# Designing a minibinder for CsoR

The target is the copper-sensing transcriptional repressor CsoR.

Target sequence: MSATNPESTESPACENHTHGYGENKAKYLARMRRIEGQARGIHRMIDEDQYCIDILTQVSAVRSALENVALALLEDHIDHCVADAVEEGGEMAEEKLTEAMDAIRRMVKS

Starting binder sequence: GSEQRREIYRLLKRNGVSSEIRAAFFAKLDAAHTSEDVDDALNSLEFDLVQPYAKAGIPFSELDDLLDEVDEILSR

Predicted structure:
């Protein structure tokens, strides 16, 4: 496990600077591509004056898809950064856990 | 390919996707020439399924999972 980071507060880099989720990157990009398409679809629905409730239902689906990606990314981050932090020990472990808890808190508030 | 098509067909049927929505999806896939066309077919499938899932009270996370499976089969 690589755990060397140039530290800064709120650094997005974890271990291999991009690889807390690298094993599943292609999957996440595919999900995001679908979300992009859904957003374009909602834009078109509005432009075409489609039924408001149908638009709101589509918005709900996009929110769910984004939440799903966010949770999956967070799970991968915890799985990898917790492992690295255990190997580093001490302050690194505390920093990574606090960072993860802050991210979780922001997601839950919505 | 025809193998991917059959696999997707079975997957959609098992998940209760109506024959109308399945037919519309495969019509778009059959007409697809580019990766963007395939993405558009997937977006249309997802769009068509949002209302049935909402009406049935099925969590949208299950729709996300279904679309992941379809996308994975198509990317082989």
């Amino acid at each position: 496990m690589s755990a060397t980071n140039p530290e800064s507060t709120e650094s997005p880099a974890c271990e291999n600077h991009t690889h807390g989720y690298g094993e599943n990157k292609a999957k996440y990009l595919a999900r995001m591509r679908r979300i992009e398409g859904q957003a374009r679809g909602i834009h078109r629905m509005i432009d075409e004056d489609q039924y408001c409730i149908d638009i709101l239902t589509q918005v709900s689906a996009v929110r769910s898809a984004l939440e799903n990606v966010a949770l999956a990314l967070l799970e991968d981050h915890i799985d990898h950064c917790v492992a690295d932090a255990v190997e580093e020990g001490g302050e690194m472990a505390e920093e990574k856990l606090t960072e993860a808890m802050d991210a979780i808190r922001r997601m839950v508030k919505s | 390919g025809s193998e991917q098509r059959r696999e997707i067909y079975r997957l959609l049927k098992r998940n209760g996707v109506s024959s109308e929505i399945r037919a519309a999806f495969f019509a778009k896939l059959d007409a697809a020439h580019t990766s963007e066309d395939v993405d558009d077919a997937l977006n249309s499938l997802e769009f068509d399924l949002v209302q049935p899932y909402a009406k049935a009270g099925i969590p949208f996370s299950e729709l996300d999972d279904l679309l992941d499976e379809v996308d994975e089969i198509l990317s082989r």

All structures and binding outcomes described here are predicted by computation; none is measured in a laboratory.

## Where binder helices 3 and 4 meet the target

Q: Binder Leu42, in helix 3, has no consistent contact with the target. What does Leu42Ile do?

A: Predicted affinity rises, and this candidate becomes the parent sequence, on which further changes are made. Ile42 rests against target Arg34, perhaps because its branch lies closer to the backbone. Binder Glu46 and Asp64 also gain contacts with that arginine, and binder Asp65 forms a salt bridge to target Arg31, while binder Asn43 loosens from target Gly37.

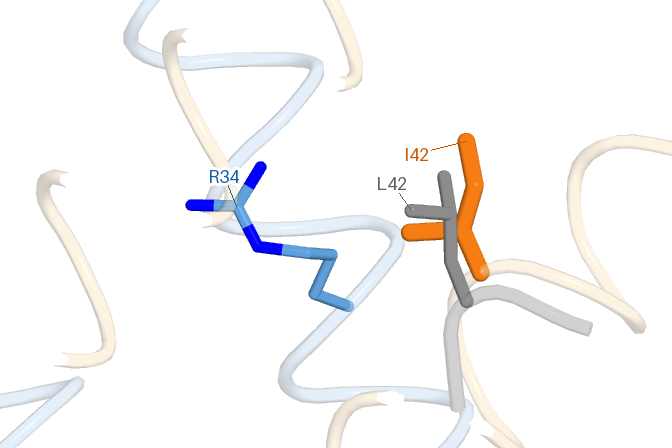
Leu42Ile beside target Arg34, with the old side chain in gray, the new one in orange and the target in blue. Throughout, dashed lines are the polar contacts of just the one model drawn; only those that persist from model to model count as bonds in the text.

Q: Binder Phe60, in helix 4, lies across target Ser60, Ala61 and Ser64. How does Phe60Ile fare?

A: It brings a large predicted loss, so Phe60 stays. Ile60 meets target Ala61 and Ser64 but misses Ser60, and binder Asp64 loses target Ala65. A compact, branched side chain probably covers these small residues less well than a flat ring.

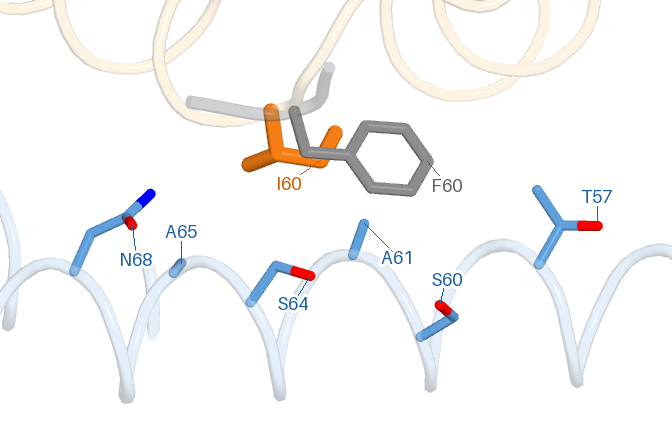
Phe60Ile with target Thr57, Ser60, Ala61, Ser64, Ala65 and Asn68.

Q: What happens when Phe60Val replaces the same binder ring?

A: Predicted affinity falls, though less steeply, and the change is dropped. Val60 touches target Ala61, Ser64 and Ala65. Contact with target Ser60 again disappears, as does that between binder Asp64 and target Ala65, suggesting a similar problem. The contacts do not establish why isoleucine costs more.

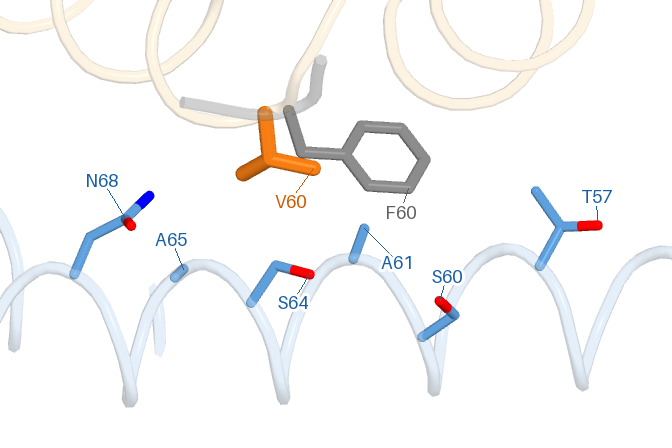
Phe60Val with target Thr57, Ser60, Ala61, Ser64, Ala65 and Asn68.

Q: Binder Glu46, in helix 3, lies against target Arg34 and Gln38. What follows from shortening it with Glu46Asp?

A: The prediction is about level, and the parent sequence stands. Asp46 forms a salt bridge to target Arg34 but no longer reaches Gln38, so the gain and loss may cancel.

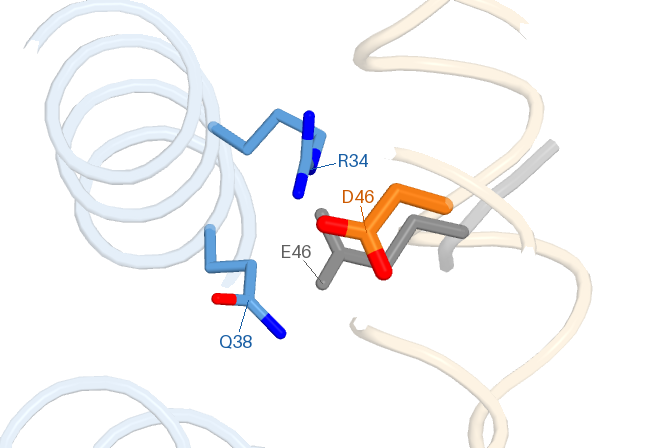
Glu46Asp with target Arg34 and Gln38.

Q: Glu46Leu instead removes the charge from that binder position. What is the result?

A: This candidate is superior by the score, and Leu46 joins Ile42 in the parent sequence. Leucine keeps the contacts with target Arg34 and Gln38. A nonpolar side chain plausibly suits the carbon stems of these polar residues better than an acid does.

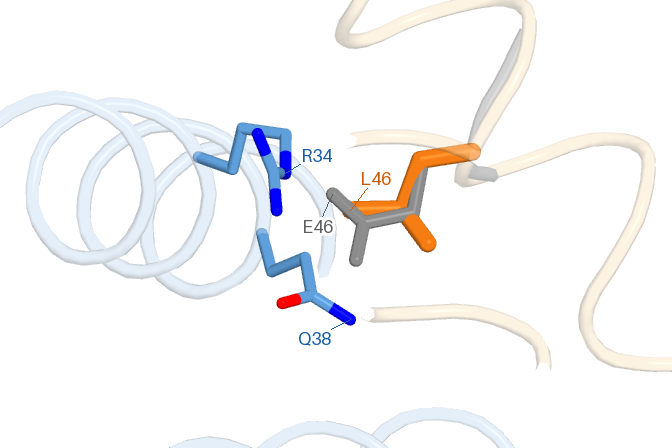
Glu46Leu with target Arg34 and Gln38.

## Along the binder's contact face and beyond it

Q: In the parent sequence, Asp71 of helix 4 only grazes target Ala30, Arg33 and Arg34. Does Asp71Gln matter?

A: Predicted affinity hardly moves, so Asp71 remains. Gln71 makes a hydrogen bond to target Arg34, while binder Asp68 loses its close fit against target Arg31. The new bond may simply offset that loss and the missing negative charge.

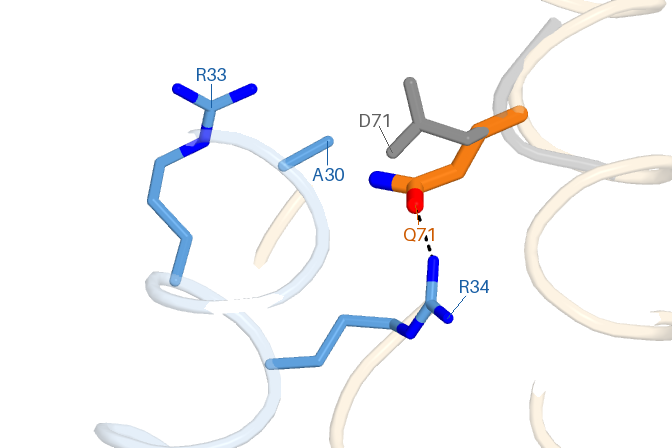
Asp71Gln with target Ala30, Arg33 and Arg34.

Q: Phe60Met puts a flexible chain where the binder's ring covers target Ser60, Ala61 and Ser64. How does it compare?

A: The candidate is less likely to bind, by the model, and is set aside. Met60 retains target Ala61 and Ser64 but not Ser60, and binder Asp64 parts from target Ala65. Length and hydrophobicity apparently cannot substitute for the ring's shape.

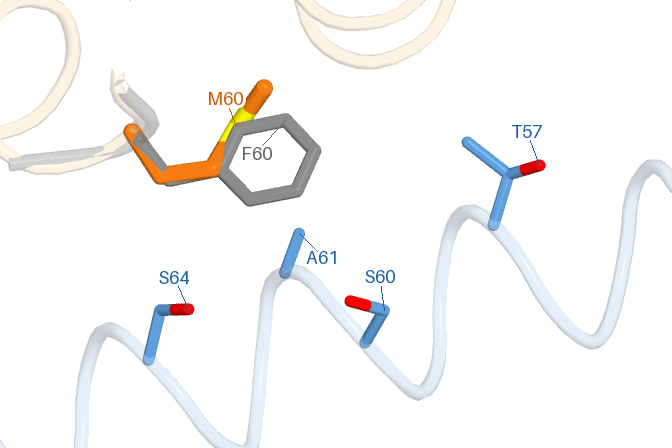
Phe60Met with target Thr57, Ser60, Ala61 and Ser64.

Q: Binder Gln51, in helix 3, lightly brushes target Asp54 and Thr57. What comes of Gln51Thr?

A: The score is essentially unchanged, and Gln51 is kept. The shorter threonine has only a faint contact with target Thr57. Glutamine probably contributes little here, leaving little to lose.

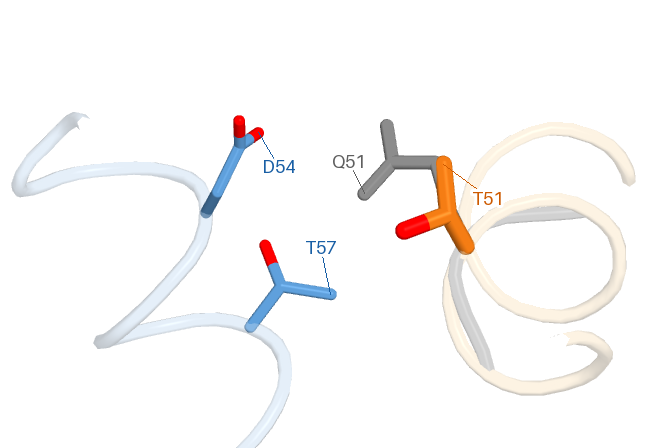
Gln51Thr with target Asp54 and Thr57.

Q: Binder Ser61, in helix 4, is just within reach of target Ser64 and Asn68. What does Ser61Lys do?

A: There is no clear predicted gain or loss, so the parent sequence holds. Lys61 leans on target Asn68, and binder Gln51 settles against target Asp54. Restraining a flexible lysine may cost as much as these contacts return.

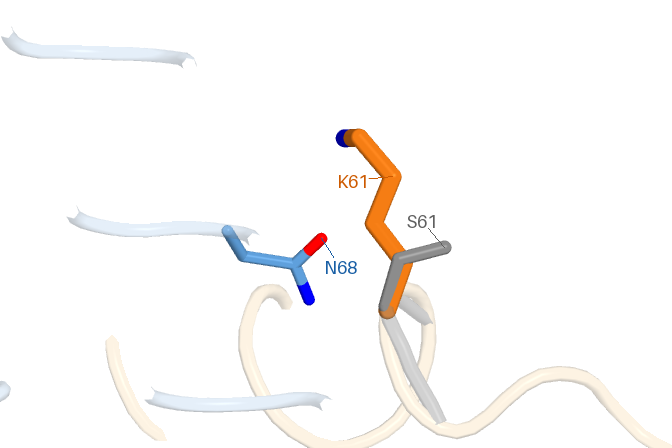
Ser61Lys with target Asn68.

Q: Binder Leu67, in helix 4, sits against target Arg34. How does the model respond to Leu67Tyr?

A: Predicted affinity falls, and Leu67 stays. Tyr67 contacts target Ala30 instead. Binder Ile42 loses target Arg34, and binder Leu46 loses target Gln38. Binder Asn43 gains contact with target Arg34, and binder Asp64 trades a backbone hydrogen bond with that arginine for a salt bridge. The bulky ring seems to disturb the nonpolar cluster around it.

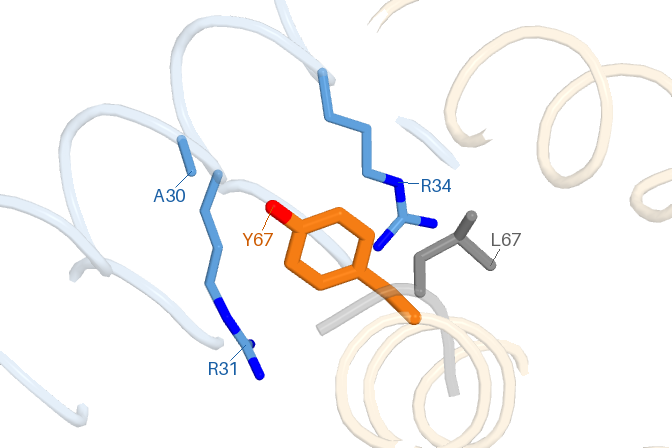
Leu67Tyr with target Ala30, Arg31 and Arg34.

Q: Binder Arg22, in helix 2, makes no lasting contact with the target. What is the effect of Arg22Ile?

A: The candidate roughly ties with the parent sequence and is not adopted. Ile22 does not engage the target either, which likely explains the unchanged prediction.

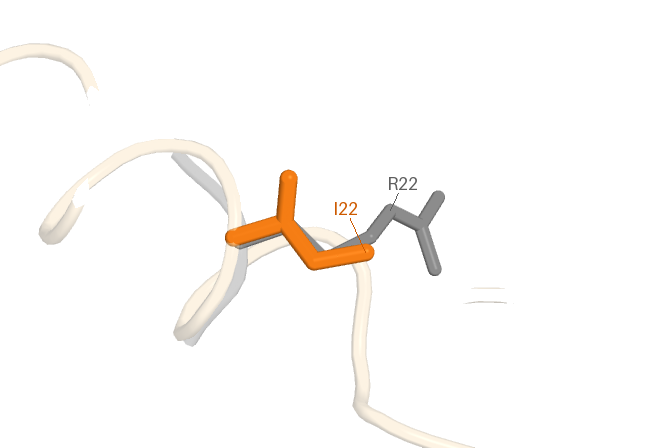
Arg22Ile, with no target residue near enough to draw.

Q: Gln51Met puts a nonpolar chain where the binder's glutamine skims target Asp54 and Thr57. What results?

A: Predicted affinity holds steady, and Gln51 remains. Met51 fits more closely against both target residues. Since neither threonine nor methionine shifts the outcome, this position appears tolerant, and closer contact need not bring a benefit.

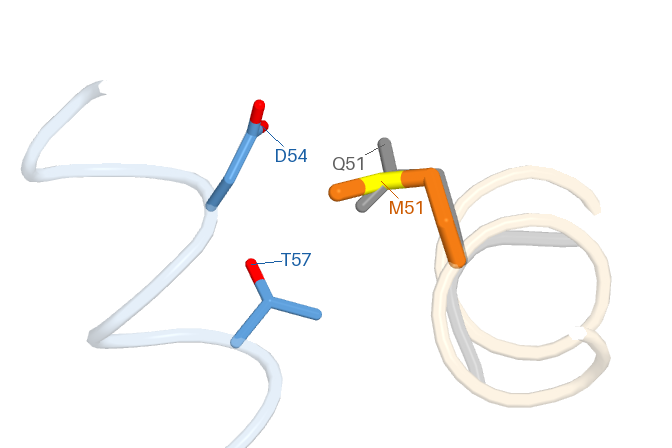
Gln51Met with target Asp54 and Thr57.

Q: Phe60Tyr adds a hydroxyl to the binder ring over target Ser60, Ala61 and Ser64. How does it fare?

A: It is about equal by the score, so the parent sequence keeps Phe60. Tyr60 preserves the same contacts, including target Ser60, which isoleucine, valine and methionine all miss. This supports the inference that the aromatic ring is what matters.

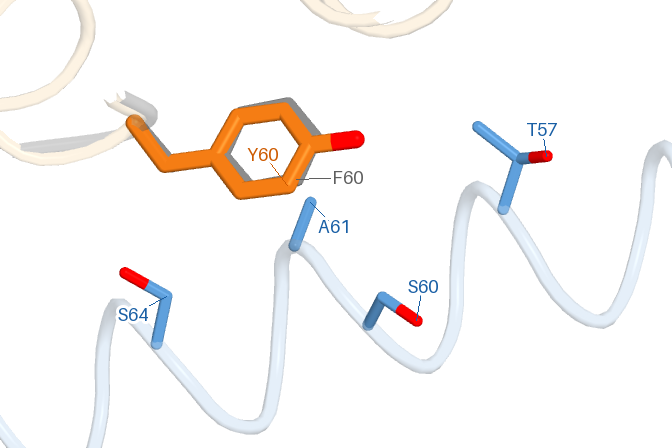
Phe60Tyr with target Thr57, Ser60, Ala61 and Ser64.

## Binder helix 3, from the target's arginines to its Thr57

Q: Binder Asn43, in helix 3, has only glancing contact with target Arg33, Arg34, Gly37 and Arg40. What happens with Asn43Lys?

A: Predicted affinity falls sharply, and the change is discarded. Lys43 lies against target Arg33, and binder Asp64 loses its backbone hydrogen bond with target Arg34. Repulsion between the lysine and the surrounding arginines is the likely cause.

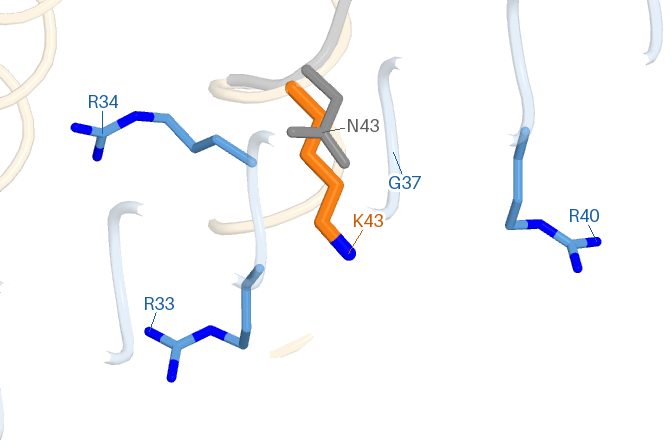
Asn43Lys with target Arg33, Arg34, Gly37 and Arg40.

Q: What does Asn43Asp do at the same binder position?

A: It yields a predicted gain, and Asp43 enters the parent sequence alongside Ile42 and Leu46. It forms salt bridges to target Arg33 and Arg40, and binder Asp39 gains contact with target Arg33. Aspartate is nearly the same size as asparagine, so charge probably accounts for the gain, consistent with lysine's opposite effect.

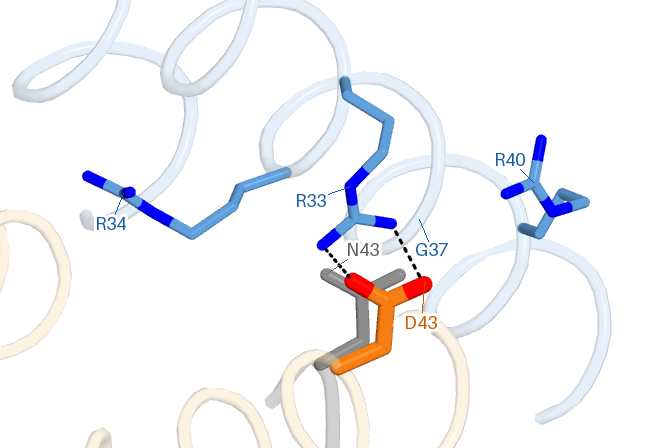
Asn43Asp with target Arg33, Arg34, Gly37 and Arg40.

Q: Binder Ala54, in helix 3, makes marginal contact with target Thr57. How does Ala54Pro compare?

A: It is inferior by the score, and Ala54 stays. Pro54 has no persistent target contact. Binder Gln51 loses target Thr57, and binder Asp64 loses target Ala65 while gaining target Arg31. Proline lacks the backbone hydrogen used in helical bonding, so it may distort the helix and shift the binder.

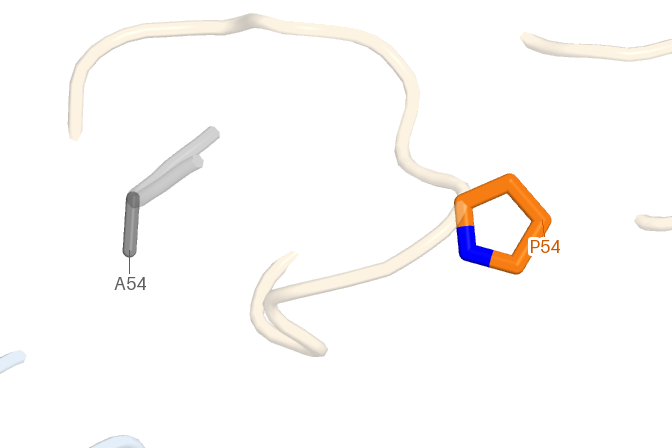
Ala54Pro, with the old binder laid onto the new pose and no target residue near enough to draw.

## The whole interface

The best candidate carries Leu42Ile/Asn43Asp/Glu46Leu and shows a large predicted gain over the start, with a confidently modelled interface.

Final binder sequence: GSEQRREIYRLLKRNGVSSEIRAAFFAKLDAAHTSEDVDDAIDSLLFDLVQPYAKAGIPFSELDDLLDEVDEILSR

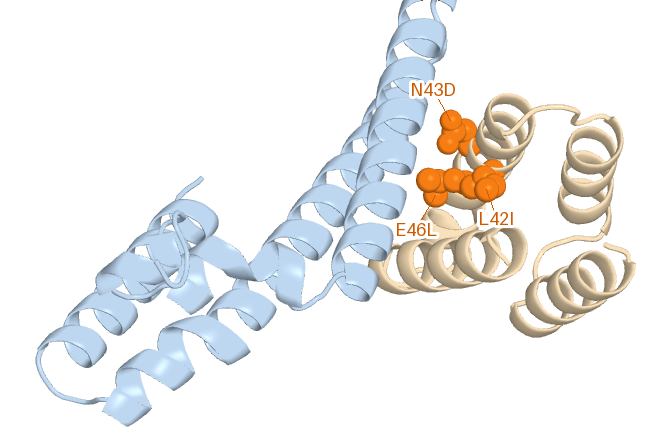
The final complex, with the target in pale blue, the binder in pale orange and the changed side chains as orange spheres.

The predictions favor acidic side chains facing the target's arginines. Binder Asp43 pairs with target Arg33 and Arg40, while binder Asp39, Asp65, Asp68 and Asp71 supply further salt bridges across target Arg31, Arg33 and Arg34. Target Arg34 also appears to prefer aliphatic neighbors, provided by binder Ile42, Leu46 and Leu67.

Over target Ser60, Ala61 and Ser64, the model favors an aromatic ring at binder position 60, either phenylalanine or tyrosine. Binder Phe47 and Val50 add nonpolar contact around target Gln58, although no candidate tests them. Binder positions 22, 51, 61 and 71 tolerate the changes tried without predicted benefit.

The predictions argue against giving the binder a positive charge at position 43, a nonaromatic side chain at 60, a bulky ring at 67 or proline at 54.